The target is a bacterial protein with an HxlR-type helix-turn-helix domain. The site spans several helices, a short loop and the neighbouring strands, and offers a mix of hydrophobic side chains, charges and exposed backbone. The binder is an antibody Fv.

Target: MKFPLPPVQTDAHAERCPVRDVLDCIGDRWSLLTLAALSNGTLRFTRLKHAIGDISARMLAQTLRVLERDGYVLRQVYPTIPPKVEYTLTALGRSLLVKIIPLIEWAGKNHPRIRKARKTYVPPAANPAL

Starting design: VH: QVQLVQSGAEVKKPGSSVKVSCKASGYTFTRHWINWVRQAPGQGLEWMGRINVILDATDYNGKFKGRVTITADKSTSTAYMELSSLRSEDTAVYYCAREENDDGAMQYWGQGTLVTVSS VL: DIVMTQTPLSLPVTPGEPASISCRSSKSFLGIVRLDNLYWYLQKPGQSPQLLIYQASDRASGVPDRFSGSGSGTDFTLKISRVEAEDVGVYYCAQLMFFQYTFGGGTKVEIK

Predicted starting complex, target first:
């Protein structure tokens, strides 16, 4: 018996919805916070971790790998002793963050209104009427 | 020893352009952002923009609305700032400064280049 | 646009006296990240600017401990515990936020 041929990926799998792909990035708070921190320039890993505050080293490393894979962040290794690794936004990463900044500012301005709505929310009754 | 040496003073007519150079030495040129800051006579410091040398990525002060162009030549370790459509109010001393990684501070400054715009 | 407002604009001092300069930013990171990219520069007469303070409170290499920075968010202060004659010049606060470096208007410190 011969092994079955591997499944062929169609063009539909390779051409994902562009909006959903980008929303997966900015919907991940760690990705957004990392991009925001890098808007100030070139940072080392420990500086980024401190700037975000509540991120674990494992999560930041994972976040940076995804951002590098997607072309938003450049990772550079300098041959010093010990080696230095630095992160900088690419032109693509910068253009994305420029579009996100107004959303960040809107969130800061409107957060009190959102919290007020939460405090006054009355959920629908369990078992709405038949 | 980190050193930034700028080109000499220039006198320009209104409507022309000026290109100021900033030659860096004593460090890995491609590792740092270079900032440009100007100061009109008797006035304060005004940030014009910056460049990341390896990425060739730029940020500009929107006040200049595309009149400023910042470039870098890796082979000569030299940054350039070009200001076009010059006006008399562009008369100033122009500084380059190296940005420190991690904190963004401008620790090392060039000596300044006086650009005078007069008819 | 970020506006950095310094007070006072002019500060005449007697040597040995303390001095205090205030800087207010029109924006902050709104708790998004913990970066107080706030700087203090001194420009002595006839010289290029020199860095005094970064991250709001950290002294640059070679800066005497009579200089101290404090503050967070939008309000920042530079203090000189005992002004010396070589401290004469114009002091600038500056901030780096969202791809923009912005200087304050400056505070001229001079001997009475």
């Amino acid at each position: 018996m011969k092994f079955p041929l591997p499944p062929v990926q169609t063009d539909a799998h390779a051409e994902r919805c562009p909006v959903r792909d980008v929303l997966d990035c900015i919907g991940d708070r760690w990705s957004l916070l990392t991009l925001a921190a890098l808007s100030n320039g070139t940072l080392r890993f420990t500086r980024l971790k401190h700037a975000i505050g509540d991120i674990s080293a494992r999560m930041l490393a994972q976040t940076l790998r995804v951002l590098e894979r997607d072309g938003y962040v450049l990772r550079q290794v300098y041959p010093t002793i010990p080696p230095k690794v630095e992160y900088t936004l690419t032109a693509l990463g910068r253009s994305l963050l420029v579009k996100i900044i107004p959303l960040i500012e809107w969130a800061g301005k409107n957060h009190p209104r959102i919290r007020k709505a939460r405090k006054t929310y009355v959920p629908p009754a369990a078992n709405p009427a038949l | 020893q980190v050193q930034l040496v700028q080109s000499g003073a220039e006198v320009k007519k209104p409507g022309s352009s000026v290109k100021v150079s900033c030659k860096a030495s004593g460090y890995t040129f491609t590792r740092h952002w270079i900032n440009w800051v100007r100061q009109a006579p008797g006035q304060g410091l005004e940030w014009m923009g910056r460049i990341n040398v390896i990425l060739d990525a730029t940020d500009y002060n929107g006040k200049f609305k595309g009149r400023v162009t910042i470039t870098a030549d890796k082979s000569t370790s030299t940054a350039y700032m070009e200001l076009s459509s010059l006006r008399s109010e562009d008369t100033a001393v122009y500084y380059c400064a190296r940005e420190e990684n991690d904190d963004g501070a401008m620790q090392y400054w060039g000596q300044g280049t006086l650009v005078t715009v007069s008819s | 646009d970020i506006v950095m407002t310094q007070t006072p604009l002019s500060l005449p001092v007697t040597p040995g006296e303390p001095a205090s300069i205030s800087c207010r930013s029109s924006k902050s990171f709104l708790g998004i990240v913990r970066l107080d990219n706030l700087y203090w520069y001194l420009q002595k007469p006839g010289q290029s600017p020199q860095l005094l303070i970064y991250q709001a409170s950290d002294r640059a290499s070679g800066v005497p401990d009579r200089f101290s920075g404090s503050g967070s968010g939008t309000d920042f202060t530079l203090k000189i515990s005992r002004v010396e004659a070589e401290d004469v010049g114009v002091y600038y606060c500056a901030q780096l936020m969202f791809f923009q470096y912005t200087f304050g208007g400056g505070t001229k410190v001079e001997i009475k």

Nothing was tested at the bench, so all structures and effects on binding are model predictions. Numbering runs sequentially along each chain, with no antibody scheme. Binder residues are marked heavy-chain or light-chain, and unmarked residues are the target's.

The first mutant was heavy-chain D102→V, in CDR-H3. The aspartate had formed a salt bridge with R44 and hydrogen bonds involving T42, R44 and R47. Under this swap, predicted affinity dropped. Valine only grazed T42, L43 and E86, and the whole polar network was gone. A spot flanked by two arginines probably suits a carboxylate much better than a branched hydrocarbon.

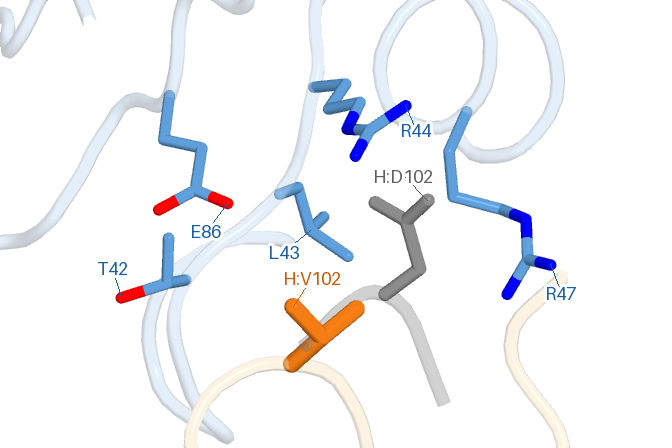
Heavy-chain D102→V near T42, R44 and R47, with the old side chain in gray, the new one in orange and target residues in blue. Throughout, dashed lines are the polar contacts of just the one model drawn; only those that persist from model to model count as bonds in the text.

Heavy-chain W33→F changed a CDR-H1 tryptophan that lay against G41 and hydrogen-bonded to T42. Relative to the starting design, it made a better predicted binder, and it was carried forward. Phenylalanine kept the G41 contact but lost the hydrogen bond, while heavy-chain N52 gained one to T88 and light-chain N37 one to N40. Glycine leaves flat backbone for a ring to cover, and the smaller ring may have let its neighbours settle better.

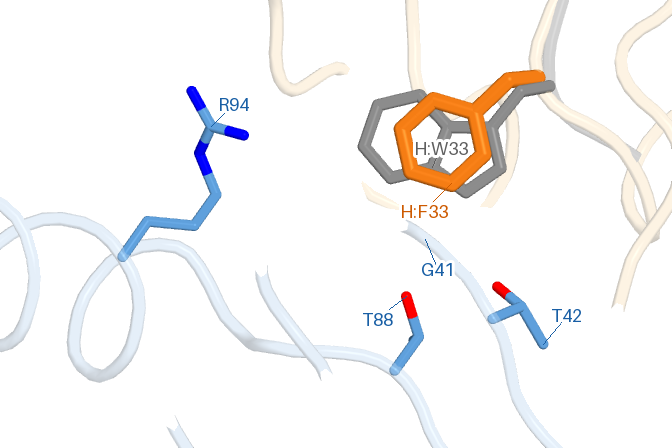
Heavy-chain W33→F beside G41 and T42.

Next came heavy-chain N101→D / light-chain M97→I. The asparagine had touched T42 and hydrogen-bonded to E86, whereas the methionine only brushed N40. The mutant was predicted to grip less firmly than the best design so far. Isoleucine stayed just as peripheral. Aspartate gained a salt bridge with K84 but sat against the negative E86, so repulsion in place of a hydrogen bond is the likelier cause.

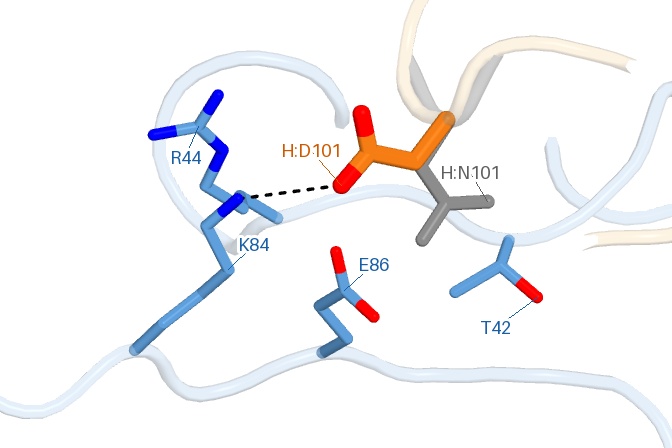
Heavy-chain N101→D near K84 and E86.

Light-chain I32→L altered a CDR-L1 residue resting on I104. The modelled complex bound about as tightly as the best design so far, and like all ties, it was not kept. Leucine held on to I104 and also reached target L33. This hydrophobic patch apparently accepts either shape.

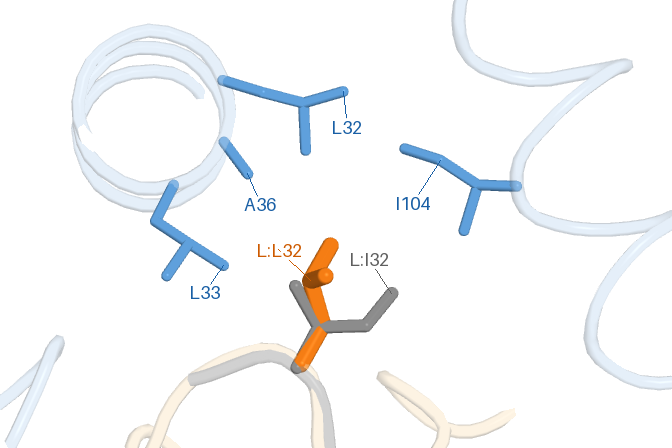
Light-chain I32→L beside target L33 and I104.

In heavy-chain T30→I / L55→I, the threonine had been at the fringe of Y78 and the CDR-H2 leucine against L74. Computed affinity hardly moved. The first isoleucine remained marginal, and the second leaned on T90 instead of L74, possibly trading one modest contact for another.

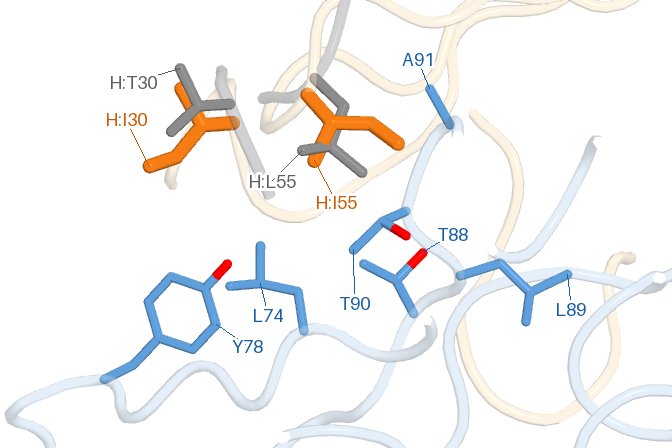
Heavy-chain T30→I / L55→I near L74, Y78 and T90.

Light-chain V33→L / R34→I replaced a valine touching A37 and an arginine that both touched A51 and shared a backbone hydrogen bond with it. The result was a roughly equivalent binder in the model. Leucine spread across target L33, A36, A37 and I52, and isoleucine preserved both A51 interactions. Those never required the arginine's charge, which may explain the tolerance, though the leucine's wider reach brought no net gain.

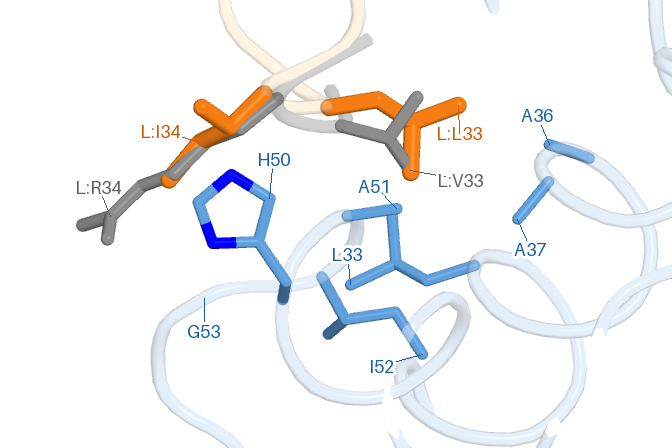
Light-chain V33→L / R34→I near A37, A51 and I52.

Heavy-chain A57→D changed a CDR-H2 residue with no consistent target contact. The mutant was expected to hold on about as firmly as the best design so far. Aspartate touched A91 and formed a salt bridge with R94. That arginine was already paired with heavy-chain D59, so a second acid may have had little to add.

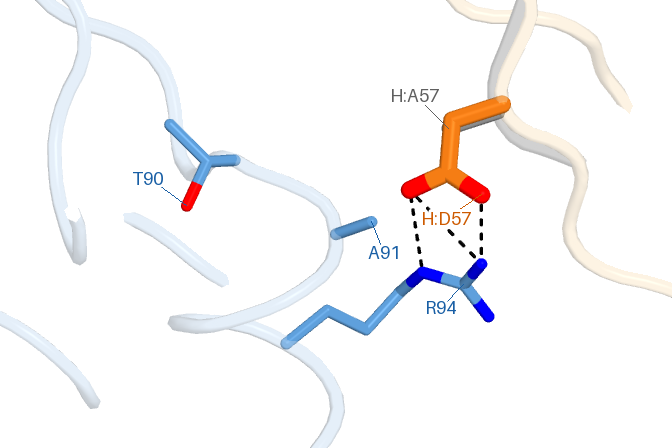
Heavy-chain A57→D near A91 and R94.

Heavy-chain R50→Y / light-chain R34→G removed two arginines, the first hydrogen-bonded to the S39 backbone and the second lying on A51. The complex was predicted to bind far less tightly than the best design so far. Tyrosine lost the hydrogen bond and only skimmed R94. Glycine kept the backbone bond to A51 but lost the packing. Either swap could be responsible, through a missing donor in one case or a barer, more flexible loop in the other.

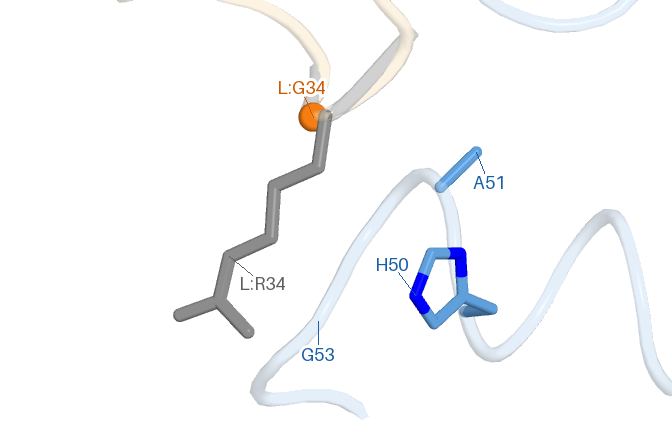
Light-chain R34→G near H50, A51 and G53.

Then came heavy-chain N52→Q / light-chain F99→L. The asparagine had hydrogen-bonded to T88, and the CDR-L3 phenylalanine had nestled among S39, L89, R94, L97, V98 and I101. Predicted affinity stayed about level. Glutamine kept the T88 bond, while leucine retained only S39 and L97. A smaller hydrophobe seemed adequate here, although new contacts from heavy-chain L55 and A57 may have compensated.

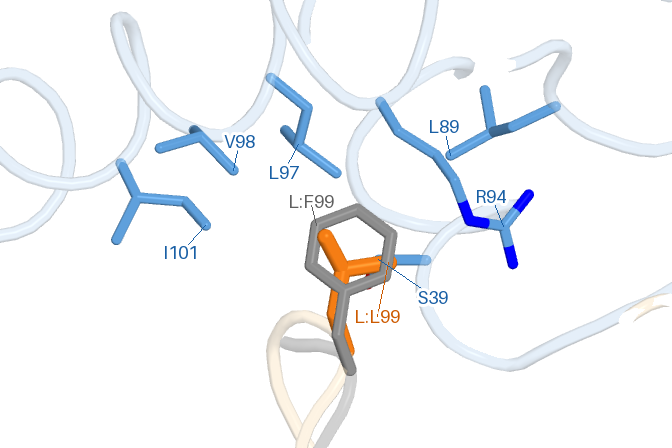
Light-chain F99→L among S39, L97 and I101.

Heavy-chain F33→L / light-chain V33→A shrank the residues covering G41 and A37, respectively. This made a much poorer predicted binder than the best design so far. Leucine left G41 and scarcely reached T42, and alanine touched A51 instead of A37. Losing the flat ring plausibly hurt, but the alanine's share cannot be separated out.

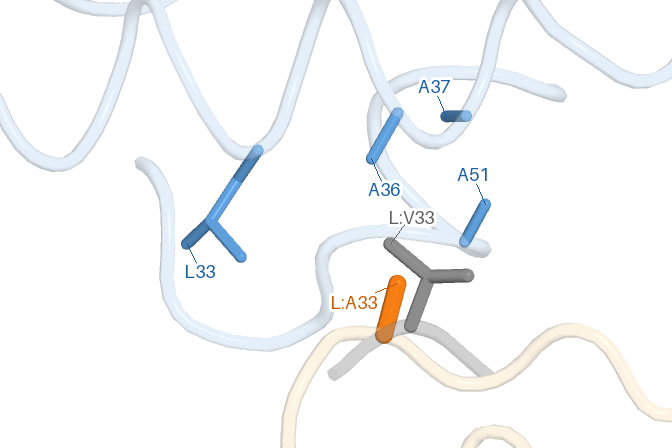
Light-chain V33→A near A37 and A51.

Heavy-chain R50→S / D59→Y took away the arginine's hydrogen bond to the S39 backbone and the aspartate's salt bridge with R94. The modelled grip was far weaker than that of the best design so far. Serine made no lasting contact, tyrosine merely lay against R94, and heavy-chain F33 came off G41. Both replacements of heavy-chain R50 had now accompanied large losses, suggesting that its long reach to the backbone matters, though neither was tested alone.

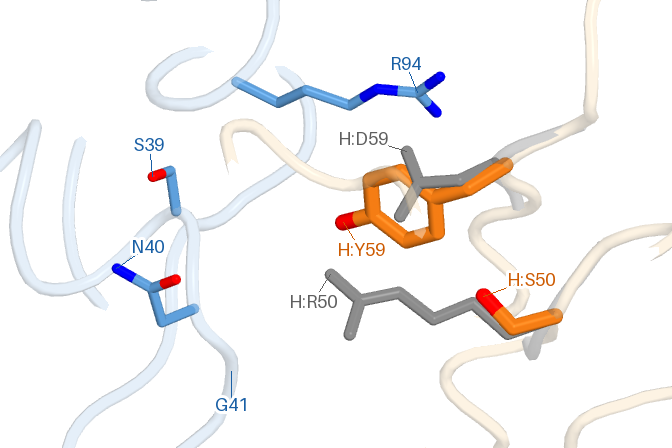
Heavy-chain R50→S / D59→Y near S39, N40 and R94.

Heavy-chain N101→Y / light-chain F99→N changed the hydrogen-bond partner of E86 and the ring in the pocket by L97. The complex was computed to bind much less tightly than the best design so far. Tyrosine pressed on R44 and E86 and bonded to K84 instead. Asparagine formed hydrogen bonds with S39 and N40 but gave up all the hydrophobic packing. An amide probably suits that greasy pocket poorly, and the bulky tyrosine may have added to the damage.

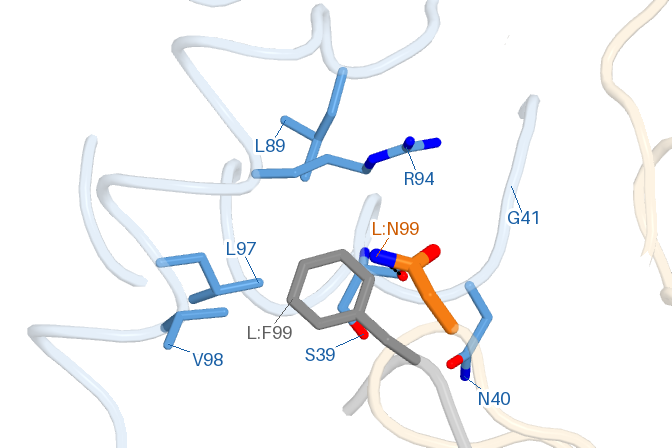
Light-chain F99→N near S39, N40 and L97.

In heavy-chain R31→N / F33→A, the CDR-H1 arginine had rested on Y78 and formed a salt bridge with E86, close to the like-charged K84, while the phenylalanine had covered G41. Predicted affinity fell. Asparagine kept only Y78, and alanine lost touch with the target. The missing salt bridge and the uncovered glycine are both reasonable explanations.

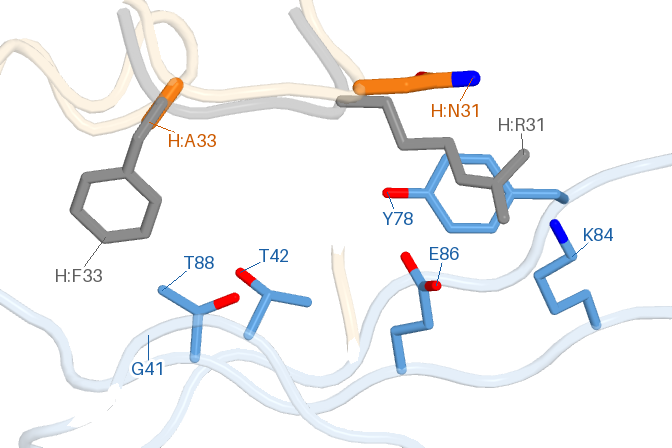
Heavy-chain R31→N / F33→A near G41, Y78 and E86.

Heavy-chain L55→F / light-chain F99→I enlarged the residue on L74 and trimmed the one in the L97 pocket. The model rated it about equivalent to the best design so far. The new phenylalanine reached L74, L89, T90 and A91, while isoleucine touched just S39 and I101. A gain may have offset a loss, or both positions may simply accept various hydrophobes.

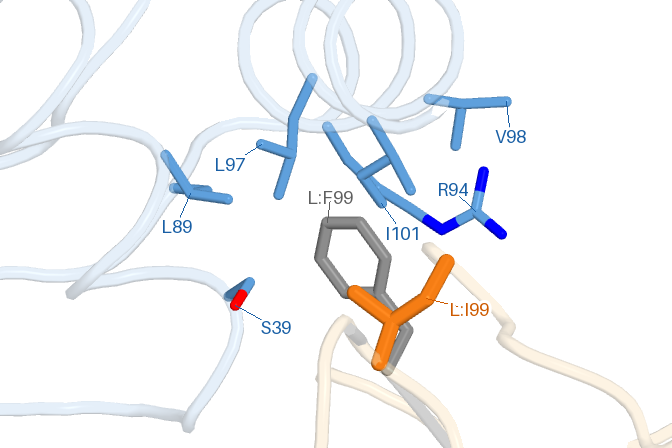
Light-chain F99→I among S39, L97 and I101.

Heavy-chain I54→R / E99→Q changed two lightly engaged residues, a CDR-H2 isoleucine skirting L74 and Q76 and a CDR-H3 glutamate skirting N40 and G41. The mutant was predicted to grip more firmly than the best design so far, and both swaps were kept. Arginine stayed at the margin, but glutamine hydrogen-bonded to the N40 backbone, as did heavy-chain R50. An amide can donate to a backbone carbonyl where a carboxylate cannot, which makes glutamine the more plausible contributor, although the swaps were never separated.

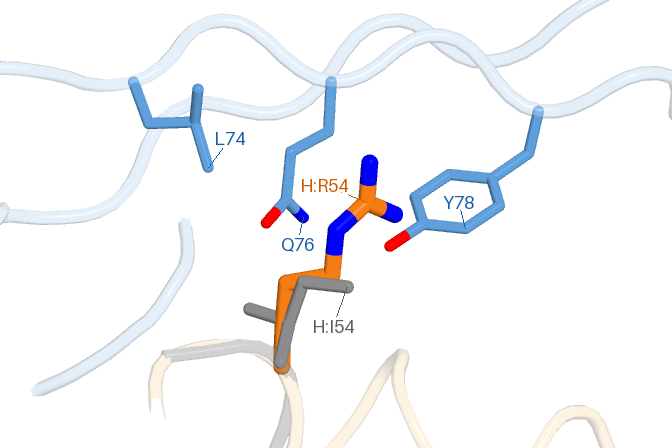
Heavy-chain I54→R near L74, Q76 and Y78.

That mutant was the best overall. It carried heavy-chain W33→F / I54→R / E99→Q with an unchanged light chain, and its confidently modelled interface was predicted to bind better than the start.

Final design: VH: QVQLVQSGAEVKKPGSSVKVSCKASGYTFTRHFINWVRQAPGQGLEWMGRINVRLDATDYNGKFKGRVTITADKSTSTAYMELSSLRSEDTAVYYCARQENDDGAMQYWGQGTLVTVSS VL: DIVMTQTPLSLPVTPGEPASISCRSSKSFLGIVRLDNLYWYLQKPGQSPQLLIYQASDRASGVPDRFSGSGSGTDFTLKISRVEAEDVGVYYCAQLMFFQYTFGGGTKVEIK

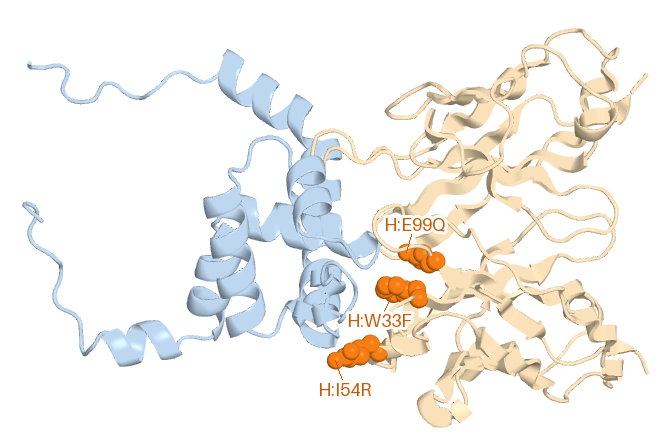
The whole final complex, with the target in pale blue, the binder in pale orange and the side chains that differ from the start as orange spheres.

For this target, the predictions favor close complementarity to the stretch from S39 to R47. The clearest evidence, from single swaps, supports aspartate at heavy-chain 102 facing R44 and R47, and phenylalanine at heavy-chain 33 over G41. Paired swaps suggest hydrogen-bond donors for the S39 and N40 backbone (heavy-chain R50 and Q99), a small neutral amide beside E86 (heavy-chain N101), and retaining the salt bridges from heavy-chain R31 to E86 and heavy-chain D59 to R94.

The hydrophobic contacts looked more forgiving. Light-chain 99 took phenylalanine, leucine or isoleucine, and light-chain 32 and 33 and heavy-chain 55 accepted other sizeable hydrophobes, with no net gain from extra contacts. The changes to avoid, judging mostly from paired swaps, are an acid or a bulky ring at heavy-chain 101, a polar residue in the L97 pocket, loss of the ring over G41, and cutting light-chain 33 or 34 down to alanine or glycine.